The target is a putative acyl carrier protein (ACP) from Nocardiaceae.

Target sequence, whose residues are named without a prefix: MTAVADAAVAERVRGLIQRMAPDAQATAEDSQRLIEDLGFDSLRLMELTVVLERSFDLPRYRPEQLVGVRRVGEVVTLVTGTLAAEGRA

Starting antibody Fv, numbered sequentially along its heavy (H:) and light (L:) chains: VH: QITLKESGPTLVKPTQTLTLTCTFSGFSLSEPGAEVSWIRQPPGKALEWLASIDYDDDTTNNPSLKSRLTVTKDTSKNQVVLTMTNMDPVDTATYYCARLEALYMWIRYFGIWGQGTLVTVSS VL: DIQMTQSPSSLSTSVGDRVTITCRASQDIHESLAWYQQKPGKAPKLLIYAASILQSGVASRFSGSGSGTDFTFTISSLQPEDVATYFCQQGSRAVLTFGQGTKLEIK

A model of the two together, with the target as the first chain:
């Protein structure tokens, strides 16, 4: 995966997170926590996962793949890692 | 095997600062997703979540107690420290530390608890 | 903050009876709900998470159901060792909250 391809994916992921955050003025900085900083609740996080799967044509994430994912940057890494594992990046 | 244990004073006078230490084993607070919380329970009453600290040093405090609480960690010693200022008799409770766990990203619960330590606030 | 309201506040019943405890959330929490058992003088013990998933090592007589705002915890056949207080807890929001508890006794 090239640095340019990763940056484009990262920007798309951040954009999706920002648009789905409850606060319209939120920015999706990599260090921000989805729940505590951006105000996501359980329903919105479930919806975000579905949106990511659709937007990037990913297989459904299993619970163990999402354990430890709490921050914007970790979602970016999750998506870029999934694309790389599938040879798509 | 994951364990947690609370330590600190059992008697504190009003206005004093309480400092409690949670010592744990079987995991590291540097592991992605790791998070430890403090929860208290006044005698005969409901549990109240106080604060949490995670693997990336971020903390979350219960807004009702926000200015009174500080949580820090020492990852090399597997310790989390709660500091609570301006103690009052209503703060008399058993204080627990517990590991906050998640299923997916959005189902959060306390899988492993310490034994708890009773802190009495009295003159 | 999400208020968690349990019913009943206390319950006295016989060994072998079916026990049902309810928990209501003030807002939709989907399935982010856990049930704990607490015996006198002891720390809470996780029984159920994700509304219905039994924690490893927990007896199969314990079960849970529900989604959204209304949740049910059931003991299919009460045993003497089940004397305890039972709490629900939501994990859907940044502020984590517990129900006030249900004290279960045997007659």
């Amino acid at each position: 995966m090239t640095a340019v391809a990763d940056a484009a994916v990262a920007e798309r992921v951040r954009g999706l997170i920002q648009r789905m955050a409850p606060d319209a003025q939120a920015t999706a900085e990599d260090s921000q926590r989805l729940i505590e900083d951006l105000g996501f609740d359980s329903l919105r996080l479930m919806e975000l996962t579905v949106v990511l799967e659709r937007s990037f044509d990913l297989p459904r994430y299993r619970p163990e793949q999402l354990v430890g994912v709490r921050r914007v940057g970790e979602v970016v890494t999750l998506v870029t890692g999934t694309l790389a594992a599938e040879g798509r990046a | 095997q994951i364990t947690l244990k609370e330590s600190g004073p059992t008697l504190v006078k009003p206005t004093q600062t309480l400092t409690l230490t949670c010592t744990f084993s079987g995991f590291s607070l540097s592991e992605p997703g790791a998070e430890v919380s403090w929860i208290r329970q006044p005698p005969g009453k409901a549990l109240e979540w106080l604060a949490s600290i995670d693997y990336d040093d971020d903390t979350t405090n219960n807004p009702s107690l926000k200015s009174r609480l500080t949580v820090t960690k020492d990852t090399s010693k597997n310790q989390v420290v709660l500091t609570m200022t301006n103690m009052d008799p209503v703060d008399t409770a058993t204080y627990y530390c517990a590991r906050l766990e998640a299923l997916y990203m959005w189902i959060r619960y306390f899988g492993i608890w310490g034994q708890g330590t009773l802190v009495t606030v009295s003159s | 903050d999400i208020q968690m309201t349990q019913s009943p506040s206390s319950l006295s019943t016989s060994v072998g009876d079916r026990v049902t405890i309810t928990c209501r959330a003030s807002q939709d929490i989907h399935e982010s709900l856990a049930w704990y058992q607490q015996k006198p003088g002891k720390a809470p013990k996780l029984l159920i998470y994700a509304a219905s998933i039994l924690q490893s090592g927990v007896a199969s007589r314990f079960s849970g159901s529900g989604s959204g705002t209304d949740f049910t915890f059931t003991i299919s056949s009460l045993q003497p060792e089940d004397v305890a207080t039972y709490f629900c807890q939501q994990g859907s929001r940044a502020v984590l909250t517990f129900g006030q508890g249900t004290k279960l006794e045997i007659k």

All structures here are computed, and every effect on binding is an estimate that no experiment has tested.

## Candidate 1: H:Glu35

H:Glu35→Gly removes a CDR-H1 side chain that forms a salt bridge with the target's Arg70 but also lies near the similarly charged Glu36. Predicted affinity is lower, so the starting design remains the parent sequence.

Glycine makes no lasting contact, and H:Asp58 loses its salt bridge to Arg33. Removing the side chain probably costs more support than is gained by relieving repulsion.

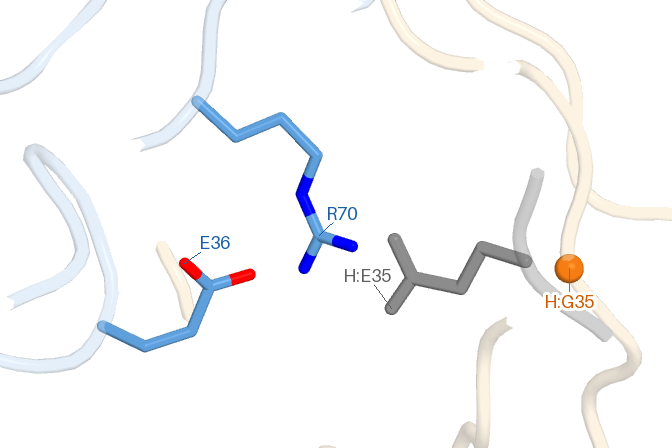
H:Glu35→Gly beside Glu36 and Arg70, with the old side chain in gray, the new in orange and target residues in blue. In every panel, a dashed line is a polar contact in that particular model; the text goes by what most predictions agree on, which may be fewer bonds.

## Candidate 2: H:Asp56, H:Arg108 and L:Arg93

This candidate combines H:Asp56→Ile, H:Arg108→Lys and L:Arg93→Gly. In the parent sequence, H:Asp56 in CDR-H2 pairs with Arg71, and L:Arg93 in CDR-L3 with Asp41. H:Arg108 in CDR-H3 rests against Ile35 and pairs with Glu36, close to Arg70.

The combination is expected to hurt greatly and is dropped. The antibody can no longer be placed reliably on the target. Disturbing several charge pairs together may be responsible, but no single substitution can be blamed.

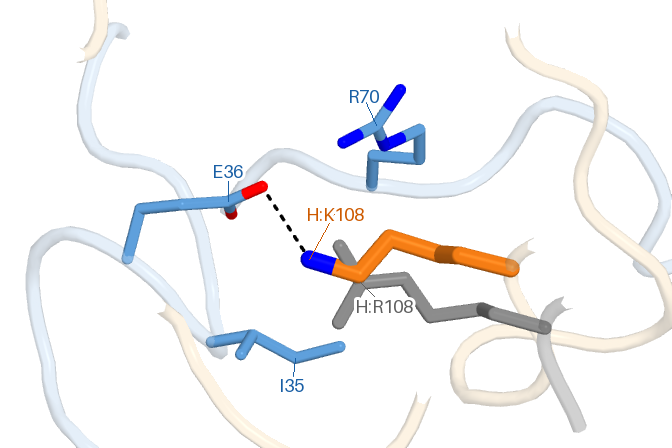
H:Arg108→Lys with the target's Ile35, Glu36 and Arg70.

## Candidate 3: H:Tyr104

H:Tyr104→Gly removes a CDR-H3 ring that lies against Pro63 and Leu66. Predicted affinity is essentially unchanged, and the parent sequence stays.

Glycine only grazes those residues. The ring's packing apparently contributes little on balance, or its loss is offset as H:Arg108 ceases to sit near the positive Arg70.

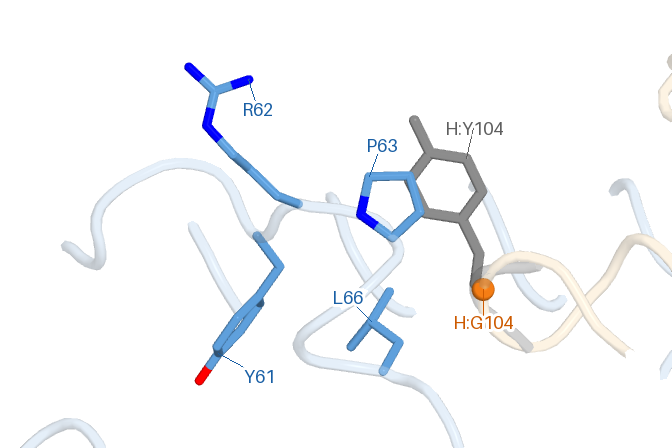
H:Tyr104→Gly near Tyr61, Arg62, Pro63 and Leu66.

## Candidate 4: H:Asp58 and H:Trp106

H:Asp58→Trp accompanies H:Trp106→Glu. The CDR-H2 aspartate forms salt bridges with Arg33 and Arg71, while the CDR-H3 tryptophan covers a helical surface made of Ser42, Leu45, Met46, Thr49 and Leu66.

The pair comes out far behind in the prediction and is discarded. No dependable binding geometry emerges. A carboxylate is probably a poor replacement for a broad ring on this largely nonpolar patch, although the loss of the aspartate may also matter.

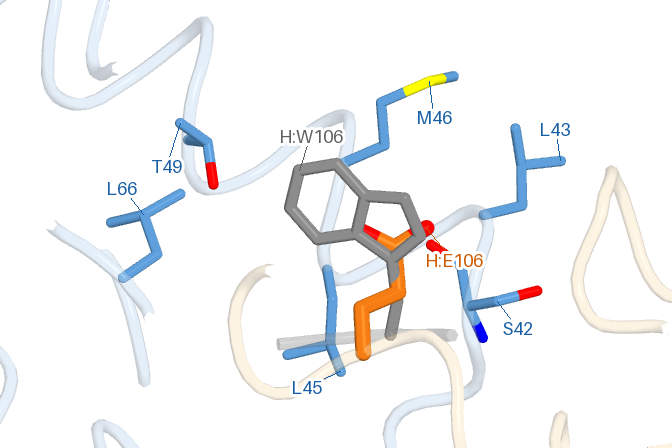
H:Trp106→Glu laid onto the parent's pose, with Ser42, Leu45, Met46, Thr49 and Leu66.

## Candidate 5: H:Leu103 and L:Glu31

The substitutions are H:Leu103→Tyr in CDR-H3 and L:Glu31→Ile in CDR-L1. The leucine just brushes Pro63, and the glutamate has no consistent target partner. Predicted affinity increases, and this candidate becomes the parent sequence.

H:Tyr103 now sits against Pro63, while L:Ile31 makes no steady contact. Neighboring H:Tyr104 gains packing with Arg62 and a backbone hydrogen bond with Val67. Ser42 exchanges a hydrogen bond with the backbone of L:Ile29 for one with that of H:Trp106. Aromatic rings pack well against proline, which offers a plausible explanation, but neither substitution is tested alone.

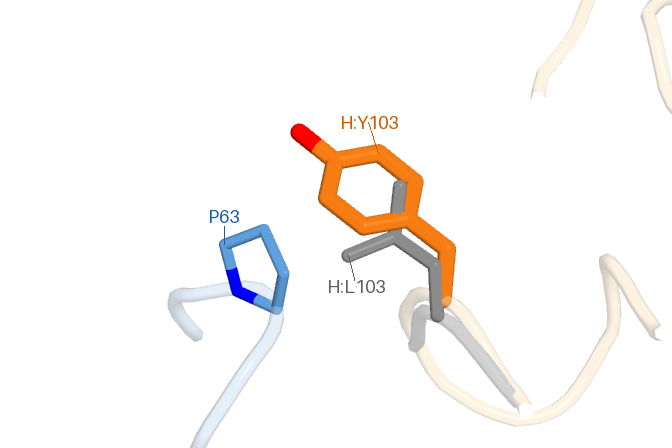
H:Leu103→Tyr beside the target's Pro63.

## Candidate 6: H:Asp56 and L:Ser32

H:Asp56→Phe replaces a salt-bridge partner of Arg71, and L:Ser32→Met replaces a CDR-L1 residue hydrogen-bonded to Ser42. Together they are predicted to destabilize the complex severely, and neither is kept.

The modeled placement is too uncertain to assign contacts. Methionine lacks serine's hydroxyl and may crowd Ser42, though its effect cannot be separated from that of phenylalanine.

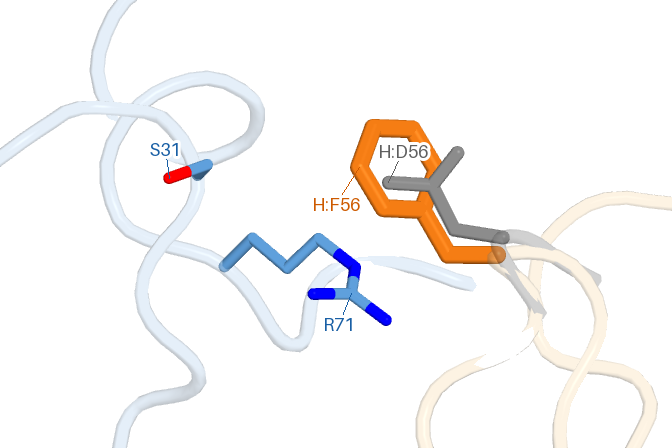
H:Asp56→Phe with the target's Ser31 and Arg71.

## Candidate 7: H:Glu35

H:Glu35→Arg reverses the charge of the residue that pairs with Arg70 and lies near Glu36. The substitution is expected to help and joins the parent sequence.

The repulsion from Glu36 disappears, but the new arginine sits near the positive Arg70. L:His30 gains contact with Leu43, while H:Tyr55 and H:Asp56 lose some contacts around Arg71 and Glu74. These changes do not clearly explain the gain. Since glycine falls behind here, a long side chain may matter more than a negative charge.

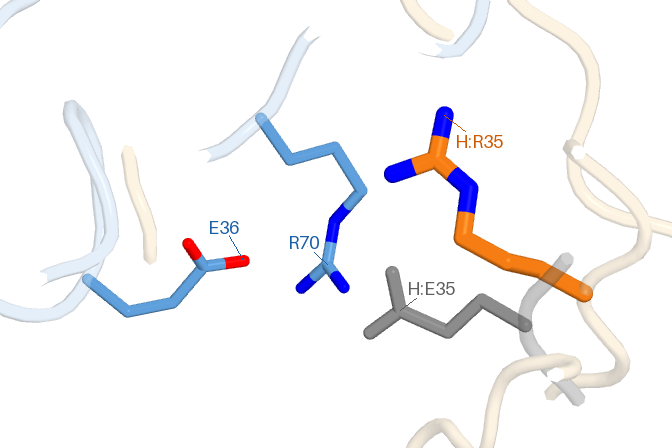
H:Glu35→Arg alongside Glu36 and Arg70.

## Candidate 8: H:Asp56

H:Asp56→Tyr alters only the aspartate in this salt bridge to Arg71. The candidate comes out about level in the prediction, so the parent sequence is retained.

Tyrosine lies against Arg71, and that packing may compensate for the lost charge pair. This tolerance suggests that losing the aspartate's charge is not enough to explain candidates 2 and 6, although their parent sequences differ.

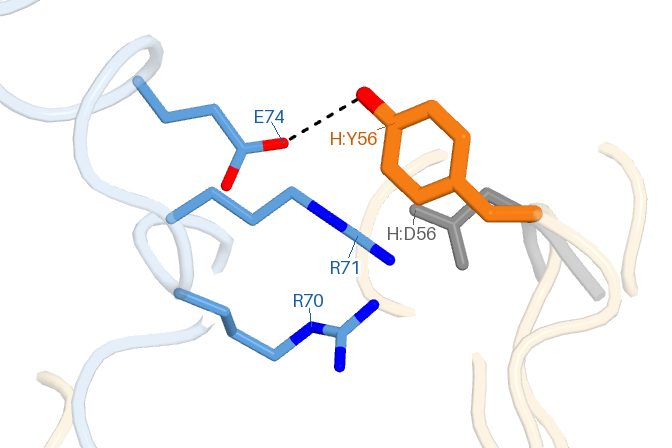
H:Asp56→Tyr near Arg70, Arg71 and Glu74.

## Candidate 9: H:Asp54, L:His30 and L:Ser92

Here H:Asp54→Ser comes with L:His30→Leu and L:Ser92→Arg. H:Asp54 in CDR-H2 pairs with Arg70, and L:His30 in CDR-L1 touches Ser42, Leu43 and Met46. L:Ser92 in CDR-L3 holds Ser42 through backbone and side-chain hydrogen bonds.

Predicted affinity decreases sharply, and the set is rejected. No well-defined complex is obtained. Arginine may be too large for the close fit around Ser42, but either of the other substitutions could contribute.

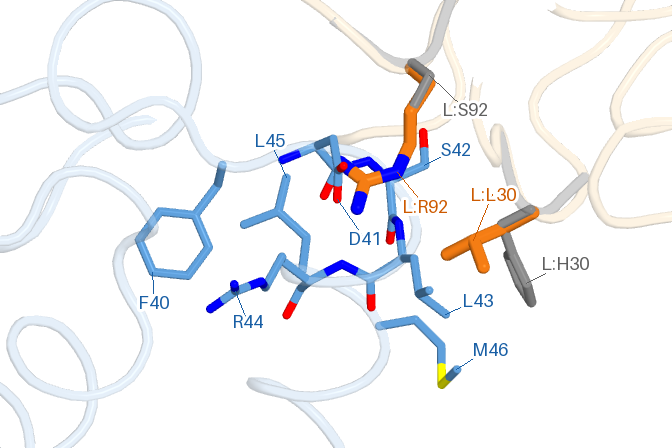
L:Ser92→Arg and L:His30→Leu laid onto the parent's pose, with target residues Phe40 through Met46.

## Candidate 10: H:Leu29 and H:Ala102

H:Leu29→Met changes a CDR-H1 residue with no regular target contact, and H:Ala102→Glu changes a CDR-H3 residue that skims Val67. The pair is expected to hurt and is not carried forward.

H:Met29 still has no steady partner. H:Glu102 forms a salt bridge with Arg70, H:Asp58 pairs with Arg33, and H:Trp106 hydrogen-bonds to the Val69 backbone. However, H:Tyr103 loses its packing with Pro63, as does H:Tyr104 with Arg62 and Leu66. The new polar contacts may not repay that loss.

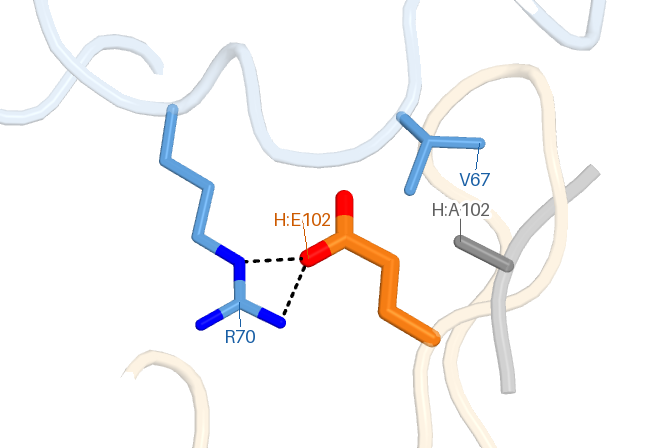
H:Ala102→Glu with Val67 and Arg70.

## Candidate 11: H:Tyr104, H:Trp106 and L:Ser92

This candidate carries H:Tyr104→Gly, H:Trp106→Tyr and L:Ser92→Asp. H:Tyr104 contacts Arg62, Pro63 and Leu66, H:Trp106 spans the patch from Ser42 across to Leu66, and L:Ser92 hydrogen-bonds to Ser42. Predicted affinity is much lower, leaving the parent sequence in place.

H:Tyr106 still meets Ser42, Leu45 and Met46 but no longer covers Thr49 or Leu66, and H:Gly104 makes only glancing contact. L:Asp92 keeps some bonds to Ser42, loses the one between backbones and brings negative charge near Asp41, whose salt bridge with L:Arg93 disappears. Reduced coverage and repulsion are both likely costs.

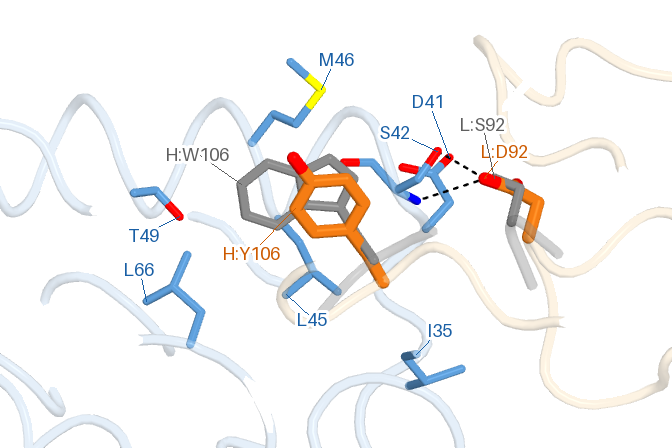
H:Trp106→Tyr and L:Ser92→Asp with Asp41, Ser42, Leu45, Met46, Thr49 and Leu66.

## Candidate 12: L:Arg93

L:Arg93→Tyr replaces a residue that both leans on Asp41 and forms a salt bridge with it. The prediction shows no appreciable change, and the parent sequence keeps arginine.

Tyrosine preserves the packing, while H:Asp58 gains a salt bridge to Arg33. Either the charge pair with Asp41 is dispensable, or the new one makes up for it.

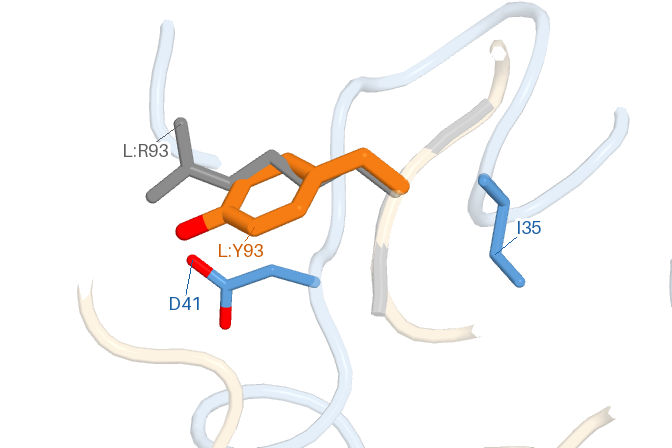
L:Arg93→Tyr beside Ile35 and Asp41.

## Candidate 13: H:Trp106

H:Trp106→Gln is made alone. The tryptophan contacts Ser42, Leu45, Met46, Thr49 and Leu66, and its backbone hydrogen-bonds to Ser42. The substitution is predicted to destabilize the complex strongly and is dropped.

Glutamine instead touches Ile35, Leu45 and Arg70 and bonds to the Val67 backbone, while H:Tyr104 and H:Ile107 pick up Met46. This rearrangement apparently cannot replace a broad nonpolar ring. The loss of tryptophan therefore probably contributes to the outcomes of candidates 4 and 11 too.

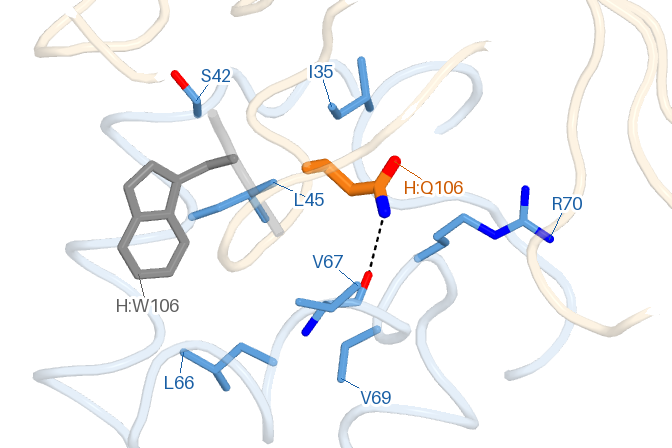
H:Trp106→Gln among Ile35, Ser42, Leu45, Leu66, Val67 and Arg70.

## Candidate 14: H:Met105

H:Met105→Ile changes the shape of a hydrophobic CDR-H3 side chain nestled against Leu45, Leu66 and Val69. It comes out behind in the prediction, so methionine stays.

Isoleucine reaches the same residues, but the adjacent H:Trp106 loses contact with Leu66. Branching near the backbone may shift the tryptophan in a way that flexible methionine avoids.

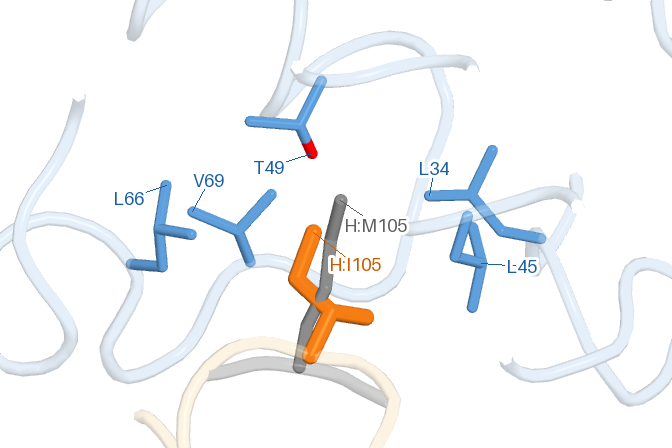
H:Met105→Ile with Leu34, Leu45, Thr49, Leu66 and Val69.

## Candidate 15: H:Asp58, H:Arg108 and L:Ser92

H:Asp58→Tyr, H:Arg108→Ile and L:Ser92→Thr are made together. In the current parent sequence, the aspartate pairs with Arg70 and Arg71, the arginine touches Ile35, and the serine bonds to Ser42. Predicted affinity decreases steeply, and none is kept.

The model yields no trustworthy arrangement, so the cause is unclear. Tyrosine removes a charge facing the target's arginines, and both isoleucine and threonine add branching that may fit poorly.

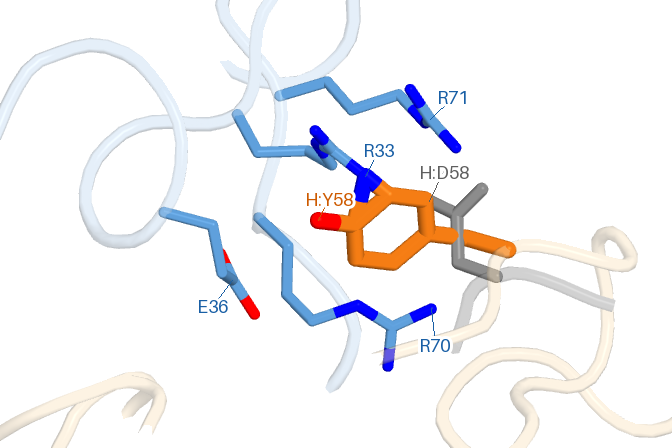
H:Asp58→Tyr with Arg33, Glu36, Arg70 and Arg71.

## Candidate 16: H:Pro32, H:Ala102 and H:Tyr104

H:Pro32→Arg is combined with H:Ala102→Glu and H:Tyr104→Gly. The CDR-H1 proline has no persistent target contact, the alanine skims Val67, and the tyrosine lies against Arg62, Pro63 and Leu66. This candidate comes out ahead in the prediction and becomes the parent sequence.

H:Arg32 hydrogen-bonds to the Val67 backbone and rests on Gly68, while H:Glu102 and H:Gly104 touch the target only lightly. H:Trp106 gains Pro63, and H:Ile107 and L:Ile31 both reach Met46. Some contacts with Ser42 and Glu36 are lost.

The arginine may provide an anchor while glycine lets CDR-H3 settle differently. Individual credit is uncertain: the glycine alone is neutral in candidate 3, and the glutamate belongs to the unfavorable pair in candidate 10.

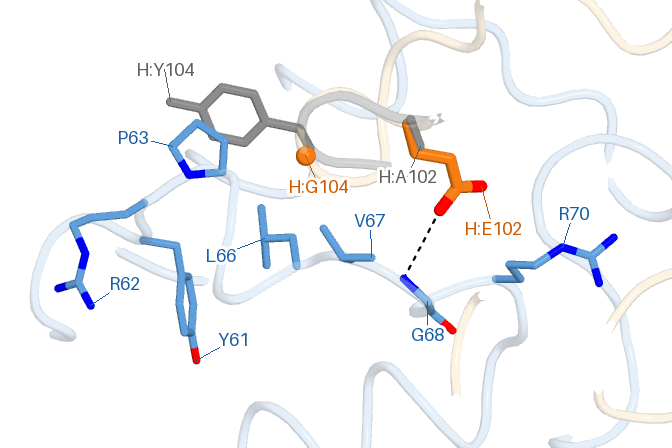
H:Tyr104→Gly and H:Ala102→Glu with Arg62, Pro63, Leu66, Val67, Gly68 and Arg70.

## The resulting design

Candidate 16 is the best overall, with a confidently modeled interface and much higher predicted affinity than the start. It carries H:Pro32→Arg, H:Glu35→Arg, H:Ala102→Glu, H:Leu103→Tyr, H:Tyr104→Gly and L:Glu31→Ile.

Final sequence: VH: QITLKESGPTLVKPTQTLTLTCTFSGFSLSERGARVSWIRQPPGKALEWLASIDYDDDTTNNPSLKSRLTVTKDTSKNQVVLTMTNMDPVDTATYYCARLEEYGMWIRYFGIWGQGTLVTVSS VL: DIQMTQSPSSLSTSVGDRVTITCRASQDIHISLAWYQQKPGKAPKLLIYAASILQSGVASRFSGSGSGTDFTFTISSLQPEDVATYFCQQGSRAVLTFGQGTKLEIK

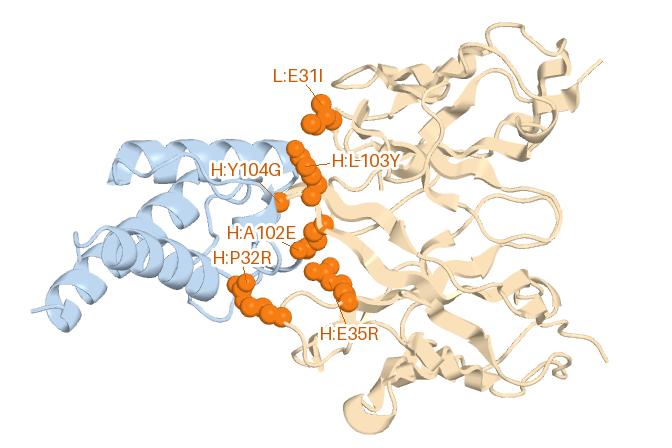
The final complex, with the target in pale blue, the binder in pale orange and side chains that differ from the start as orange spheres.

## What this target wants

The predictions most clearly favor tryptophan at H:106, covering Leu45, Met46, Thr49, Pro63 and Leu66, with unbranched methionine beside it at H:105. In the best design, H:Tyr103 extends this packing at Pro63, while H:Ile107, L:His30 and L:Ile31 gather around Met46.

Near Ser42, they favor keeping small hydrogen-bonding serines at L:32 and L:92, although that evidence comes only from combined substitutions. Acidic H:Asp54, H:Asp56 and H:Asp58 complement Arg70 and Arg71. Arginine is nevertheless preferred at H:35, and another at H:32 reaches the Val67 backbone. Tyrosine is tolerated at H:56 and L:93, where it packs against the former salt-bridge partner.

The predictions argue against smaller or polar replacements for H:Trp106, branching at H:105, glycine at H:35, and replacing several established polar contacts at once. They also suggest that a new salt bridge is a poor trade if it costs CDR-H3 its packing.